Q: The target is the OmpA-like domain of Shigella flexneri outer membrane protein A: VQTKHFTLKSDVLFNFNKATLKPEGQAALDQLYSQLSNLDPKDGSVVVLGYTDRIGSDAYNQGLSERRAQSVVDYLISKGIPADKISARGMGESNPVTGNTCDNVKQRAALIDCLAPDRRVEIEVKGIK

The starting binder is an antibody Fv: VH: QVQLVQSGAEVKKPGASVKVSCKAFGYTFTSSNLHWVRQAPGQGLEWVGWISFKGDYKNYAQKFQGRVTMTRDTSISTAYMELSRLRSDDTAVYYCARIRFFNNALHIWGQGTMVTVSS VL: DIQMTQSPSSVSASVGDRVTIACRASESIENPLNWYQQRPGKAPQLLIYAASKLASGVPSRFSGSGSGTDFTLTINSLQPEDFATYYCQQTFNAPYTFGGGTKLEIK

Co-folded model of the target and the binder:
């Protein structure tokens, strides 16, 4: 069994509060697609997980993360990844990679910058080689 | 071992339609995109389009938009390509081919179906 | 659409020779570039995918290289069964266009 993980920064993929991919985001996904095309697992599958930072309501963050993950999935399907082998999941603000490191940041702009690593899309690829 | 077996040769007049079938055999019927590629006599390969396993996603080369329709019937493991308003320059061998996961390399090919368009 | 220009259109070579076939994309396609072999009267068969990866069962005398716009297929120590036409194909962006082909004749 082969498992691969990729992480893309949401700030590269999307404009603030948007789920529409930027041209820069499409370019990043083209590079990911090329890396996926190098993999040749038998019964492979791809799960795209959307994450936000903790700013905003849980419900809002869940919705945004789901729409962002779906935008990534839709783009990869358009590149020819089989639709039955790829899925989107919104994870909202769960599993922050920053942990508690931004807890004492007072200024809002500085906090938003500190939480940047939490704003991401993770891509999990599983398969048998 | 997966096999793709296509319907037999067809002779058509200009203006008619043709529907070519491609049936998958093997113990593993992967949910994979199926591509169609044609080859005019003495010429190279030309990509026509692909259809997803369930038929809910399709991508056709622009020159075929409006004339080609790709469908699938998963209950009999068969895909179809229909080309309408046939012209003499549609005379070609039409192949179906299946990708390997995550890359669009055409790993498994059908034997081809000759479609001849003549008046 | 991405145009694929393949050269030469034909080549004659002897058993044991090294043959190199070029494929150029009209714009950068990174590495989703495939090579196929087509024997007369037969369907194409995949040789190389992702520019340089050998498909299962393909002899090691075949190799691919390149990225971006310039790609090559190399056949080392040509064998009689290598008489065929060879096509490149990009699968970076639809339509997934093919090169015009290179006919390899063995003398």
């Amino acid at each position: 069994v082969q498992t691969k993980h990729f992480t893309l920064k949401s700030d590269v993929l999307f404009n603030f509060n948007k789920a529409t991919l930027k041209p820069e985001g499409q370019a990043a996904l083209d590079q990911l697609y090329s890396q996926l095309s190098n993999l040749d697992p038998k019964d492979g599958s791809v799960v795209v997980l959307g994450y936000t930072d903790r700013i905003g309501s849980d419900a809002y963050n869940q919705g945004l993360s789901e729409r962002r993950a779906q935008s990534v999935v839709d783009y990869l399907i358009s590149k020819g990844i089989p639709a039955d082998k790829i899925s989107a999941r919104g994870m909202g603000e769960s599993n922050p990679v920053t942990g508690n490191t931004c807890d004492n940041v007072k200024q809002r702009a500085a906090l938003i910058d500190c939480l940047a690593p939490d704003r991401r899309v993770e891509i999990e690829v599983k398969g048998i080689k | 071992q997966v096999q793709l077996v296509q319907s037999g040769a067809e002779v058509k007049k200009p203006g008619a339609s043709v529907k070519v079938s491609c049936k998958a055999f093997g113990y593993t019927f992967t949910s994979s995109n199926l591509h169609w590629v044609r080859q005019a006599p003495g010429q190279g390969l030309e990509w026509v389009g692909w259809i997803s396993f369930k038929g809910d996603y399709k991508n056709y080369a622009q020159k075929f938009q409006g004339r080609v329709t790709m469908t699938r019937d998963t209950s009999i493991s068969t895909a179809y390509m229909e080309l309408s308003r046939l012209r003499s320059d549609d005379t070609a061998v039409y192949y179906c081919a299946r990708i390997r996961f995550f890359n669009n390399a055409l790993h498994i090919w059908g034997q081809g179906t000759m479609v001849t368009v003549s008046s | 659409d991405i145009q694929m220009t393949q050269s030469p259109s034909s080549v004659s070579a002897s058993v044991g020779d090294r043959v190199t076939i070029a494929c150029r994309a009209s714009e950068s396609i990174e590495n989703p570039l495939n090579w196929y072999q087509q024997r007369p009267g037969k369907a194409p068969q995949l040789l190389i995918y992702a520019a340089s990866k050998l498909a299962s069962g393909v002899p090691s005398r075949f190799s691919g290289s390149g990225s971006g716009t310039d790609f090559t297929l190399t056949i080392n120590s040509l064998q009689p069964e290598d008489f065929a036409t060879y096509y490149c194909q990009q699968t970076f962006n639809a339509p997934y266009t093919f090169g015009g082909g290179t006919k390899l004749e063995i003398k």

Where do they meet?

A: The site spans two target helices, around Tyr33 and Lys79, the loops carrying Pro41 and Pro82, and strand residues including Val46 and Val125. Binder residues are marked heavy or light, numbered sequentially along each chain; all others are the target's. Every structure and binding effect here is predicted, not measured.

Q: Heavy Asn103 lies against Ser37 and hydrogen-bonds to its backbone. True or false: relative to the starting baseline, heavy Asn103→Ser would favor binding.

A: False; predicted binding is about the same. Serine keeps both contacts, so a smaller polar residue apparently suffices. The baseline changes only when a mutant improves on it.

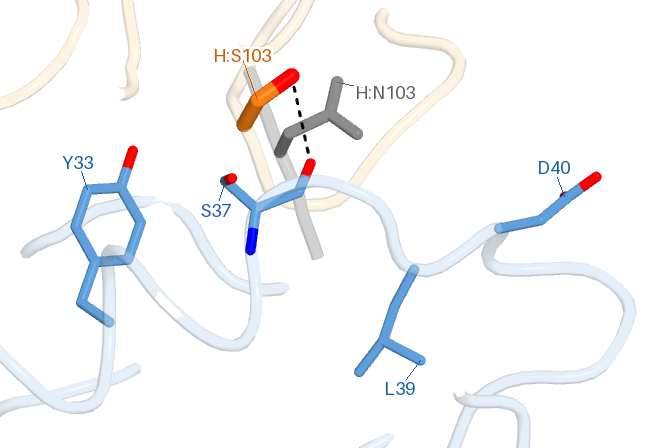
Heavy Asn103→Ser near target Ser37 and Asp40, with the old side chain gray, the new orange and target residues blue. These views use one predicted model apiece and draw its polar contacts as dashes; the text counts only contacts that most of the models share.

Q: Heavy Phe53 grazes Asp84. Does heavy Phe53→Gly tighten or loosen the modelled complex?

A: Neither. Glycine makes no lasting contact, and heavy Lys54 slips off Asp84. The ring seems dispensable.

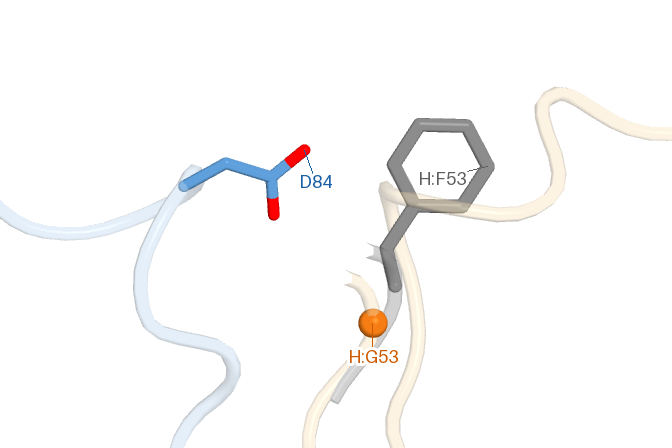
Heavy Phe53→Gly near target Asp84.

Q: Heavy Asn33 contacts Gly80 and Pro82, heavy Phe101 skims Leu39 through Pro41, and heavy Phe102 nestles among Leu36, Pro41, Val46, Ile81 and Val125. What happens to affinity with heavy Asn33→Phe, Phe101→Tyr and Phe102→Trp?

A: Predicted affinity falls sharply. No reliable binding arrangement emerges; added bulk may be responsible, but no single mutation can be blamed.

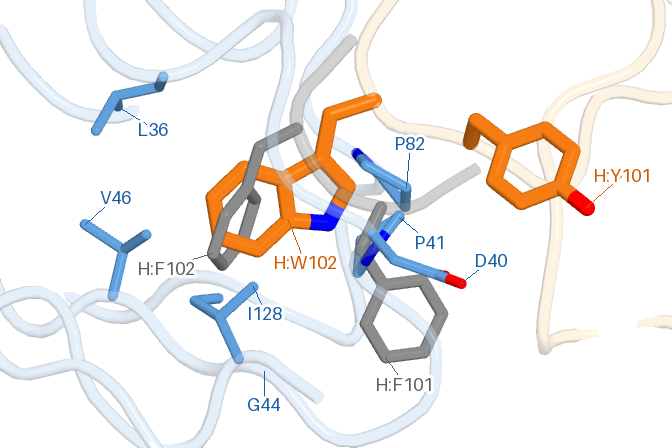
Heavy Phe102→Trp and Phe101→Tyr near target Leu36, Pro41 and Val46.

Q: Light Phe92 rests against Asp30 and Tyr33, its backbone bonding to Lys79. True or false: light Phe92→Val strengthens binding.

A: False; predicted binding gets much weaker. The backbone hydrogen bond survives, but both packing contacts disappear. Valine is probably too short to cover this helix face.

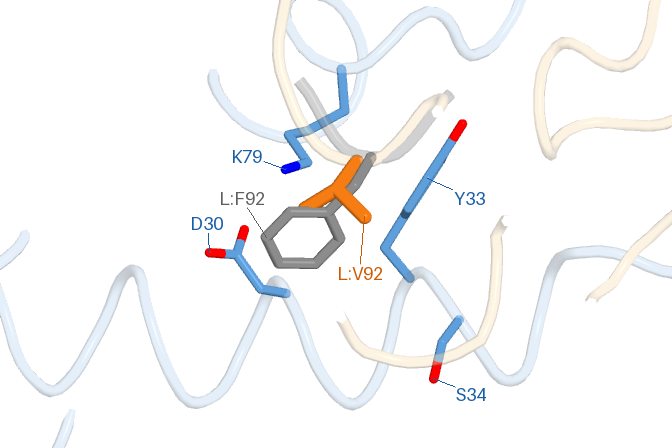
Light Phe92→Val near target Asp30, Tyr33 and Lys79.

Q: Light Pro32 touches Tyr33 and Ser34, and heavy Asn103 touches Ser37. Are light Pro32→Val and heavy Asn103→Ser likely to make the binder stickier?

A: No, predicted binding is essentially unchanged. Serine only brushes the target, while valine keeps proline's contacts, suggesting that either small nonpolar residue fits.

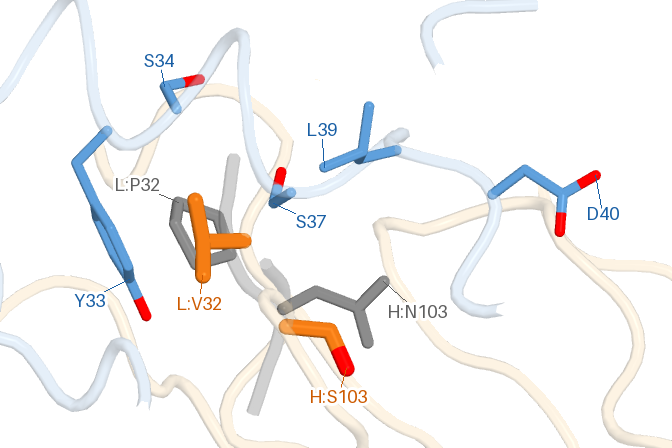
Light Pro32→Val and heavy Asn103→Ser near target Tyr33, Ser34 and Ser37.

Q: Heavy Ser31 meets Asp84, and light Phe92 covers Asp30 and Tyr33. True or false: heavy Ser31→Gln with light Phe92→Ile would favor binding.

A: False; the pair is predicted to disfavor it strongly. Glutamine adds a hydrogen bond to Lys85, but isoleucine misses Asp30, and light Thr91 loses its bond to Tyr33. Given the valine result at light 92, the missing ring is the likelier cause.

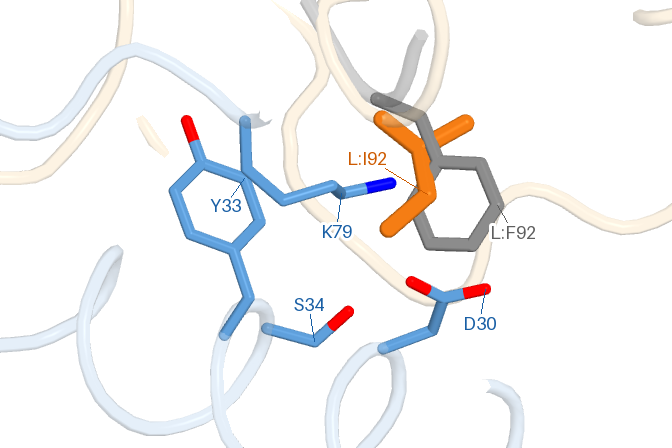
Light Phe92→Ile near target Asp30, Tyr33 and Lys79.

Q: Heavy Phe101 hardly reaches Leu39, Asp40 and Pro41. Does heavy Phe101→Tyr alone tighten or loosen the complex?

A: Neither, in the model. Tyrosine settles against Asp40, apparently adding little. This points to the other two mutations, or the combination, in the earlier triple mutant.

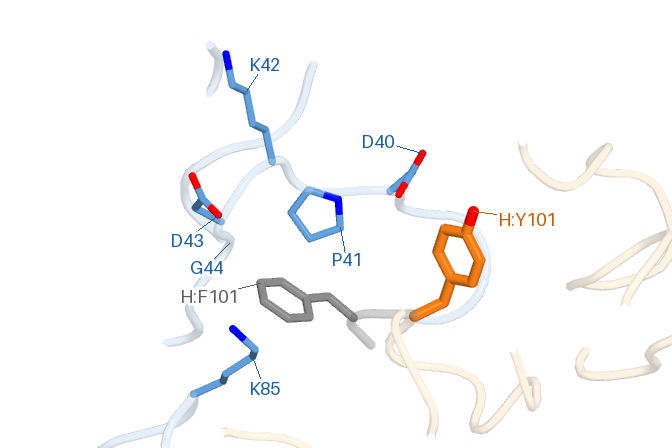
Heavy Phe101→Tyr near target Asp40 and Pro41.

Q: Heavy Lys54 leans on Asp84, while heavy Phe53 and Arg100 graze Asp84 and Asp40, respectively. What happens to affinity with heavy Phe53→Lys, Lys54→Tyr and Arg100→His?

A: Computed affinity drops steeply. The binder's placement is too uncertain for contacts to explain why.

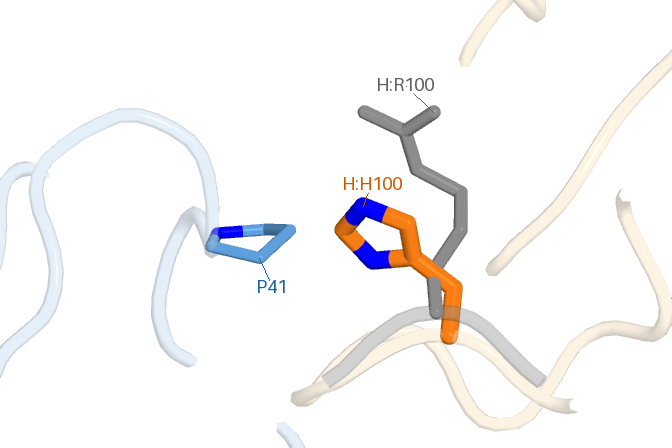
Heavy Arg100→His near target Pro41, with the old binder overlaid on the new pose.

Q: Light Ala50 touches Asn38. True or false: light Ala50→His strengthens binding.

A: False; predicted binding hardly changes. Histidine keeps Asn38 and hydrogen-bonds to Ser37, but heavy Phe102 loses Leu36 and heavy Asn103 its packing against Ser37, perhaps cancelling the gain.

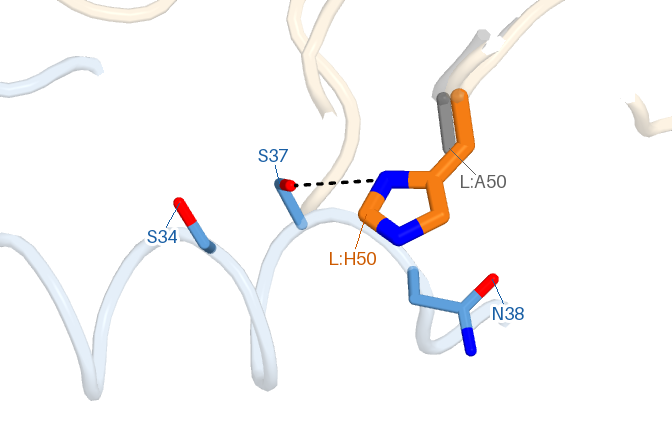
Light Ala50→His near target Ser37 and Asn38.

Q: Heavy Arg100 skims Asp40, and heavy Phe102 occupies the hydrophobic patch around Val46. Are heavy Arg100→Tyr and Phe102→Tyr likely to make the binder stickier?

A: No, expected binding is similar. Heavy Tyr100 meets Pro41, while heavy Tyr102 stays in the patch and hydrogen-bonds to the Ser45 and Lys126 backbones. Those bonds may only repay the cost of burying a hydroxyl.

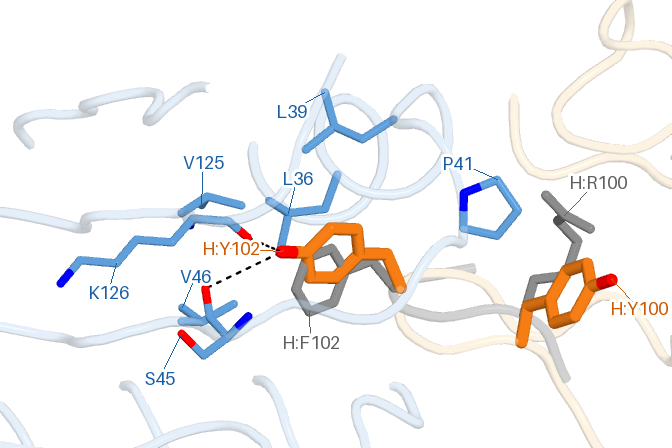
Heavy Phe102→Tyr and Arg100→Tyr near target Pro41, Val46 and Val125.

Q: Heavy Phe101 sits loosely by Pro41, and heavy Asn103 bonds to Ser37. True or false: heavy Phe101→Leu with Asn103→Ser would favor binding.

A: True, by prediction, and this becomes the baseline. Leucine contacts Pro41, Gly44, Pro82 and Lys85, while serine stays against Ser37. Since serine alone is neutral, leucine probably drives the gain, its branched shape fitting where the rings do not.

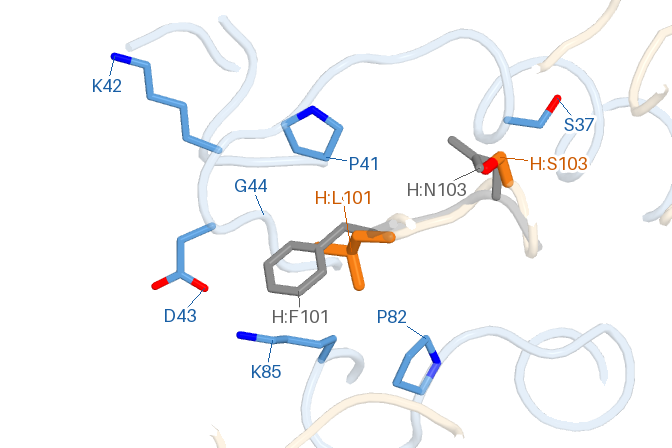
Heavy Phe101→Leu and Asn103→Ser near target Ser37, Pro41 and Pro82.

Q: Beside that leucine, heavy Arg100 now forms a salt bridge with Asp40. Light Glu30 touches Gln31 and hydrogen-bonds to Ser34. Do heavy Arg100→Asn, heavy Leu101→Phe and light Glu30→Gly tighten or loosen the complex?

A: They greatly loosen the modelled complex, leaving no trustworthy pose. Losing the salt bridge, leucine's fit or the helix contacts could each contribute.

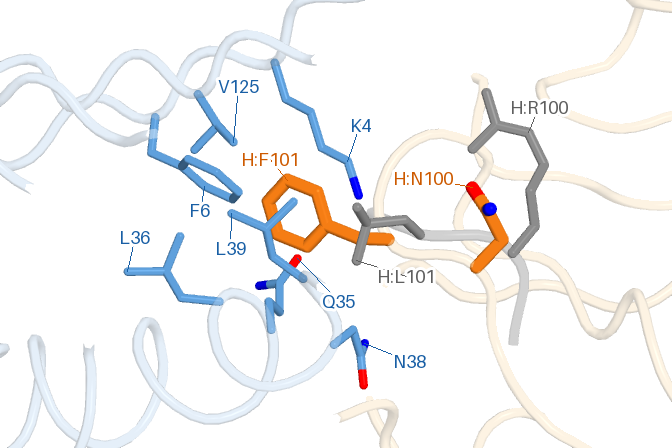
Heavy Leu101→Phe and Arg100→Asn near target Leu36 and Leu39, with the old binder overlaid on the new pose.

Q: Light Tyr49, in the framework, brushes Ser37, Leu39 and Asp40. What happens to affinity with light Tyr49→Asn?

A: Predicted affinity holds steady. Asparagine hydrogen-bonds to the Ser37 backbone, possibly offset by lost heavy-chain contacts with Pro82.

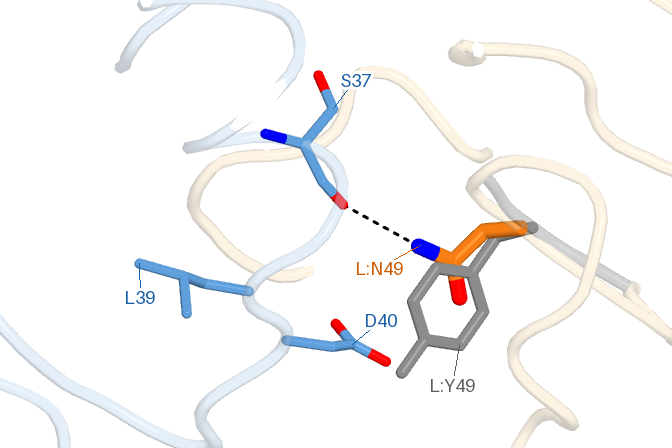
Light Tyr49→Asn near target Ser37, Leu39 and Asp40.

Q: Heavy Asn104 hydrogen-bonds to Tyr33 and the Lys79 backbone, and touches Gly80. True or false: heavy Asn104→Tyr strengthens binding.

A: False; computed binding gets weaker. Tyrosine presses against Tyr33, Ser37 and Ile81 and bonds to the Tyr33 backbone. That apparently cannot replace asparagine's compact polar bridge between the helices.

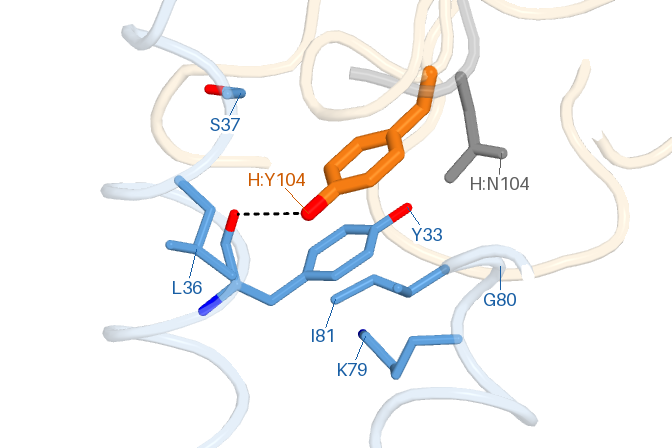
Heavy Asn104→Tyr near target Tyr33, Lys79 and Ile81.

Q: Heavy Ser32 scarcely reaches Pro82 and Asp84. Is heavy Ser32→Leu likely to make the binder stickier?

A: Yes, it is predicted to be stickier, and the mutation joins the baseline. Leucine takes over Pro82 contact from heavy Asn33 and Leu101, while heavy Arg100 and Leu101 gain hydrogen bonds to Asp40. Nonpolar cover for the proline and a better-seated loop may both help.

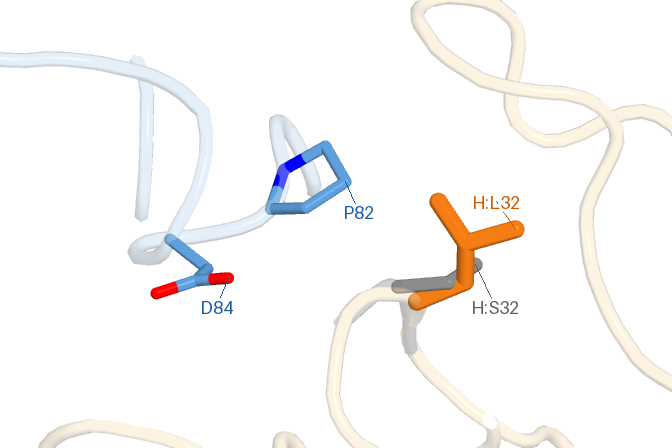
Heavy Ser32→Leu near target Pro82 and Asp84.

Q: Heavy Phe53 now lacks a stable contact, light Glu30 meets Gln31 and Ser34, and light Pro32 meets Tyr33 and Ser34. True or false: heavy Phe53→Gly with light Glu30→Leu and Pro32→Val would favor binding.

A: True; predicted binding improves, and all three enter the baseline. Leucine reaches Asp30 as well as Gln31 and Ser34, valine keeps proline's contacts, and light Asn31 now bonds to Ser34. Removing a negative charge near Asp30 plausibly helps, though no mutant isolates that change.

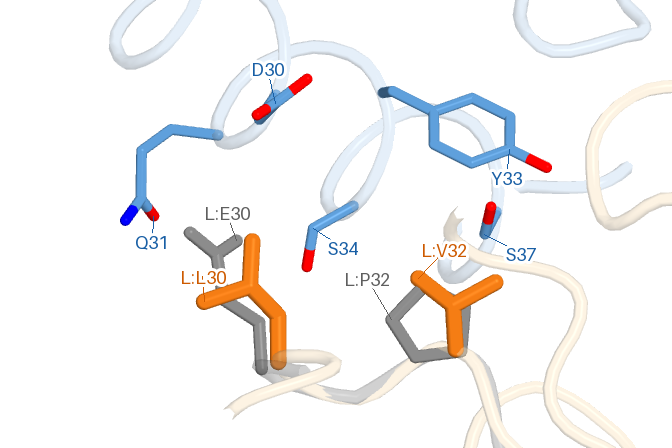
Light Glu30→Leu and Pro32→Val near target Asp30, Tyr33 and Ser34.

Q: Light Leu30 lies along Asp30, Gln31 and Ser34. Does light Leu30→Phe tighten or loosen the complex?

A: Neither, in the model, so leucine stays. Phenylalanine keeps Gln31 and Ser34 but loses Asp30, and contacts around Asp40 reshuffle. Extra bulk seems to offer nothing here.

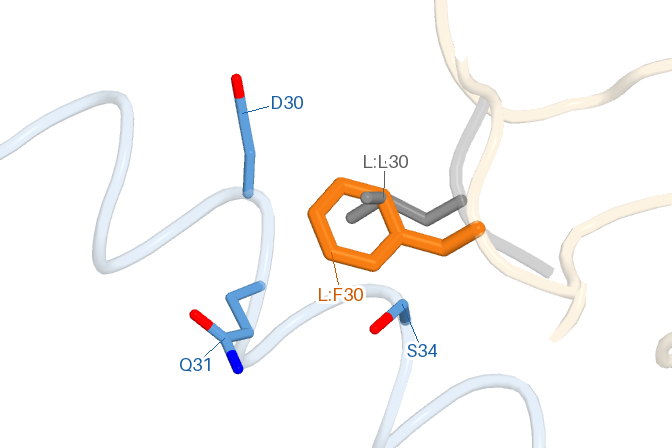
Light Leu30→Phe near target Asp30, Gln31 and Ser34.

Q: Which design is best overall?

A: The one carrying heavy Ser32→Leu, Phe53→Gly, Phe101→Leu and Asn103→Ser, with light Glu30→Leu and Pro32→Val. It is predicted to bind far better than the start, with a confidently modelled interface. Its sequence is: VH: QVQLVQSGAEVKKPGASVKVSCKAFGYTFTSLNLHWVRQAPGQGLEWVGWISGKGDYKNYAQKFQGRVTMTRDTSISTAYMELSRLRSDDTAVYYCARIRLFSNALHIWGQGTMVTVSS VL: DIQMTQSPSSVSASVGDRVTIACRASESILNVLNWYQQRPGKAPQLLIYAASKLASGVPSRFSGSGSGTDFTLTINSLQPEDFATYYCQQTFNAPYTFGGGTKLEIK

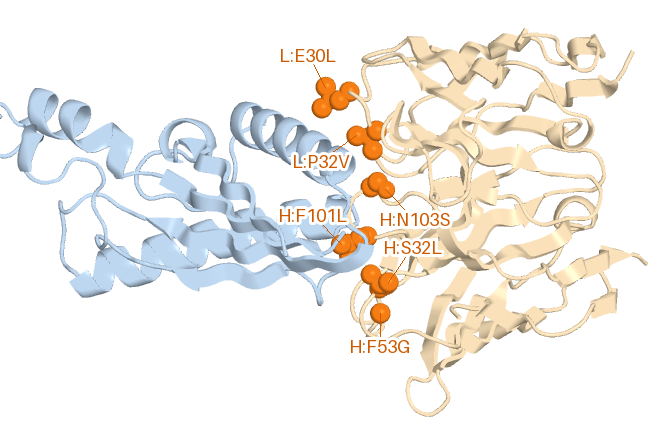
The final complex, with the target pale blue, the binder pale orange and side chains that differ from the start as orange spheres.

Q: What does this target want from a binder?

A: The predictions favor aromatic rings at light 92, against the Asp30 helix, and at heavy 102, in the hydrophobic patch around Val46. They favor leucine at heavy 101 by Pro41 and at heavy 32 on Pro82, and possibly a nonpolar residue at light 30. Among polar contacts, they favor heavy Asn104 bridging Tyr33 and Lys79. The best model also pairs heavy Arg100 with Asp40 and heavy Lys54 with Asp84, though neither residue is changed alone.

They argue against smaller aliphatic residues at light 92 and a bulky ring at heavy 104. Less certainly, they warn against enlarging heavy 33 and 102 together, or replacing several charged interface residues at once.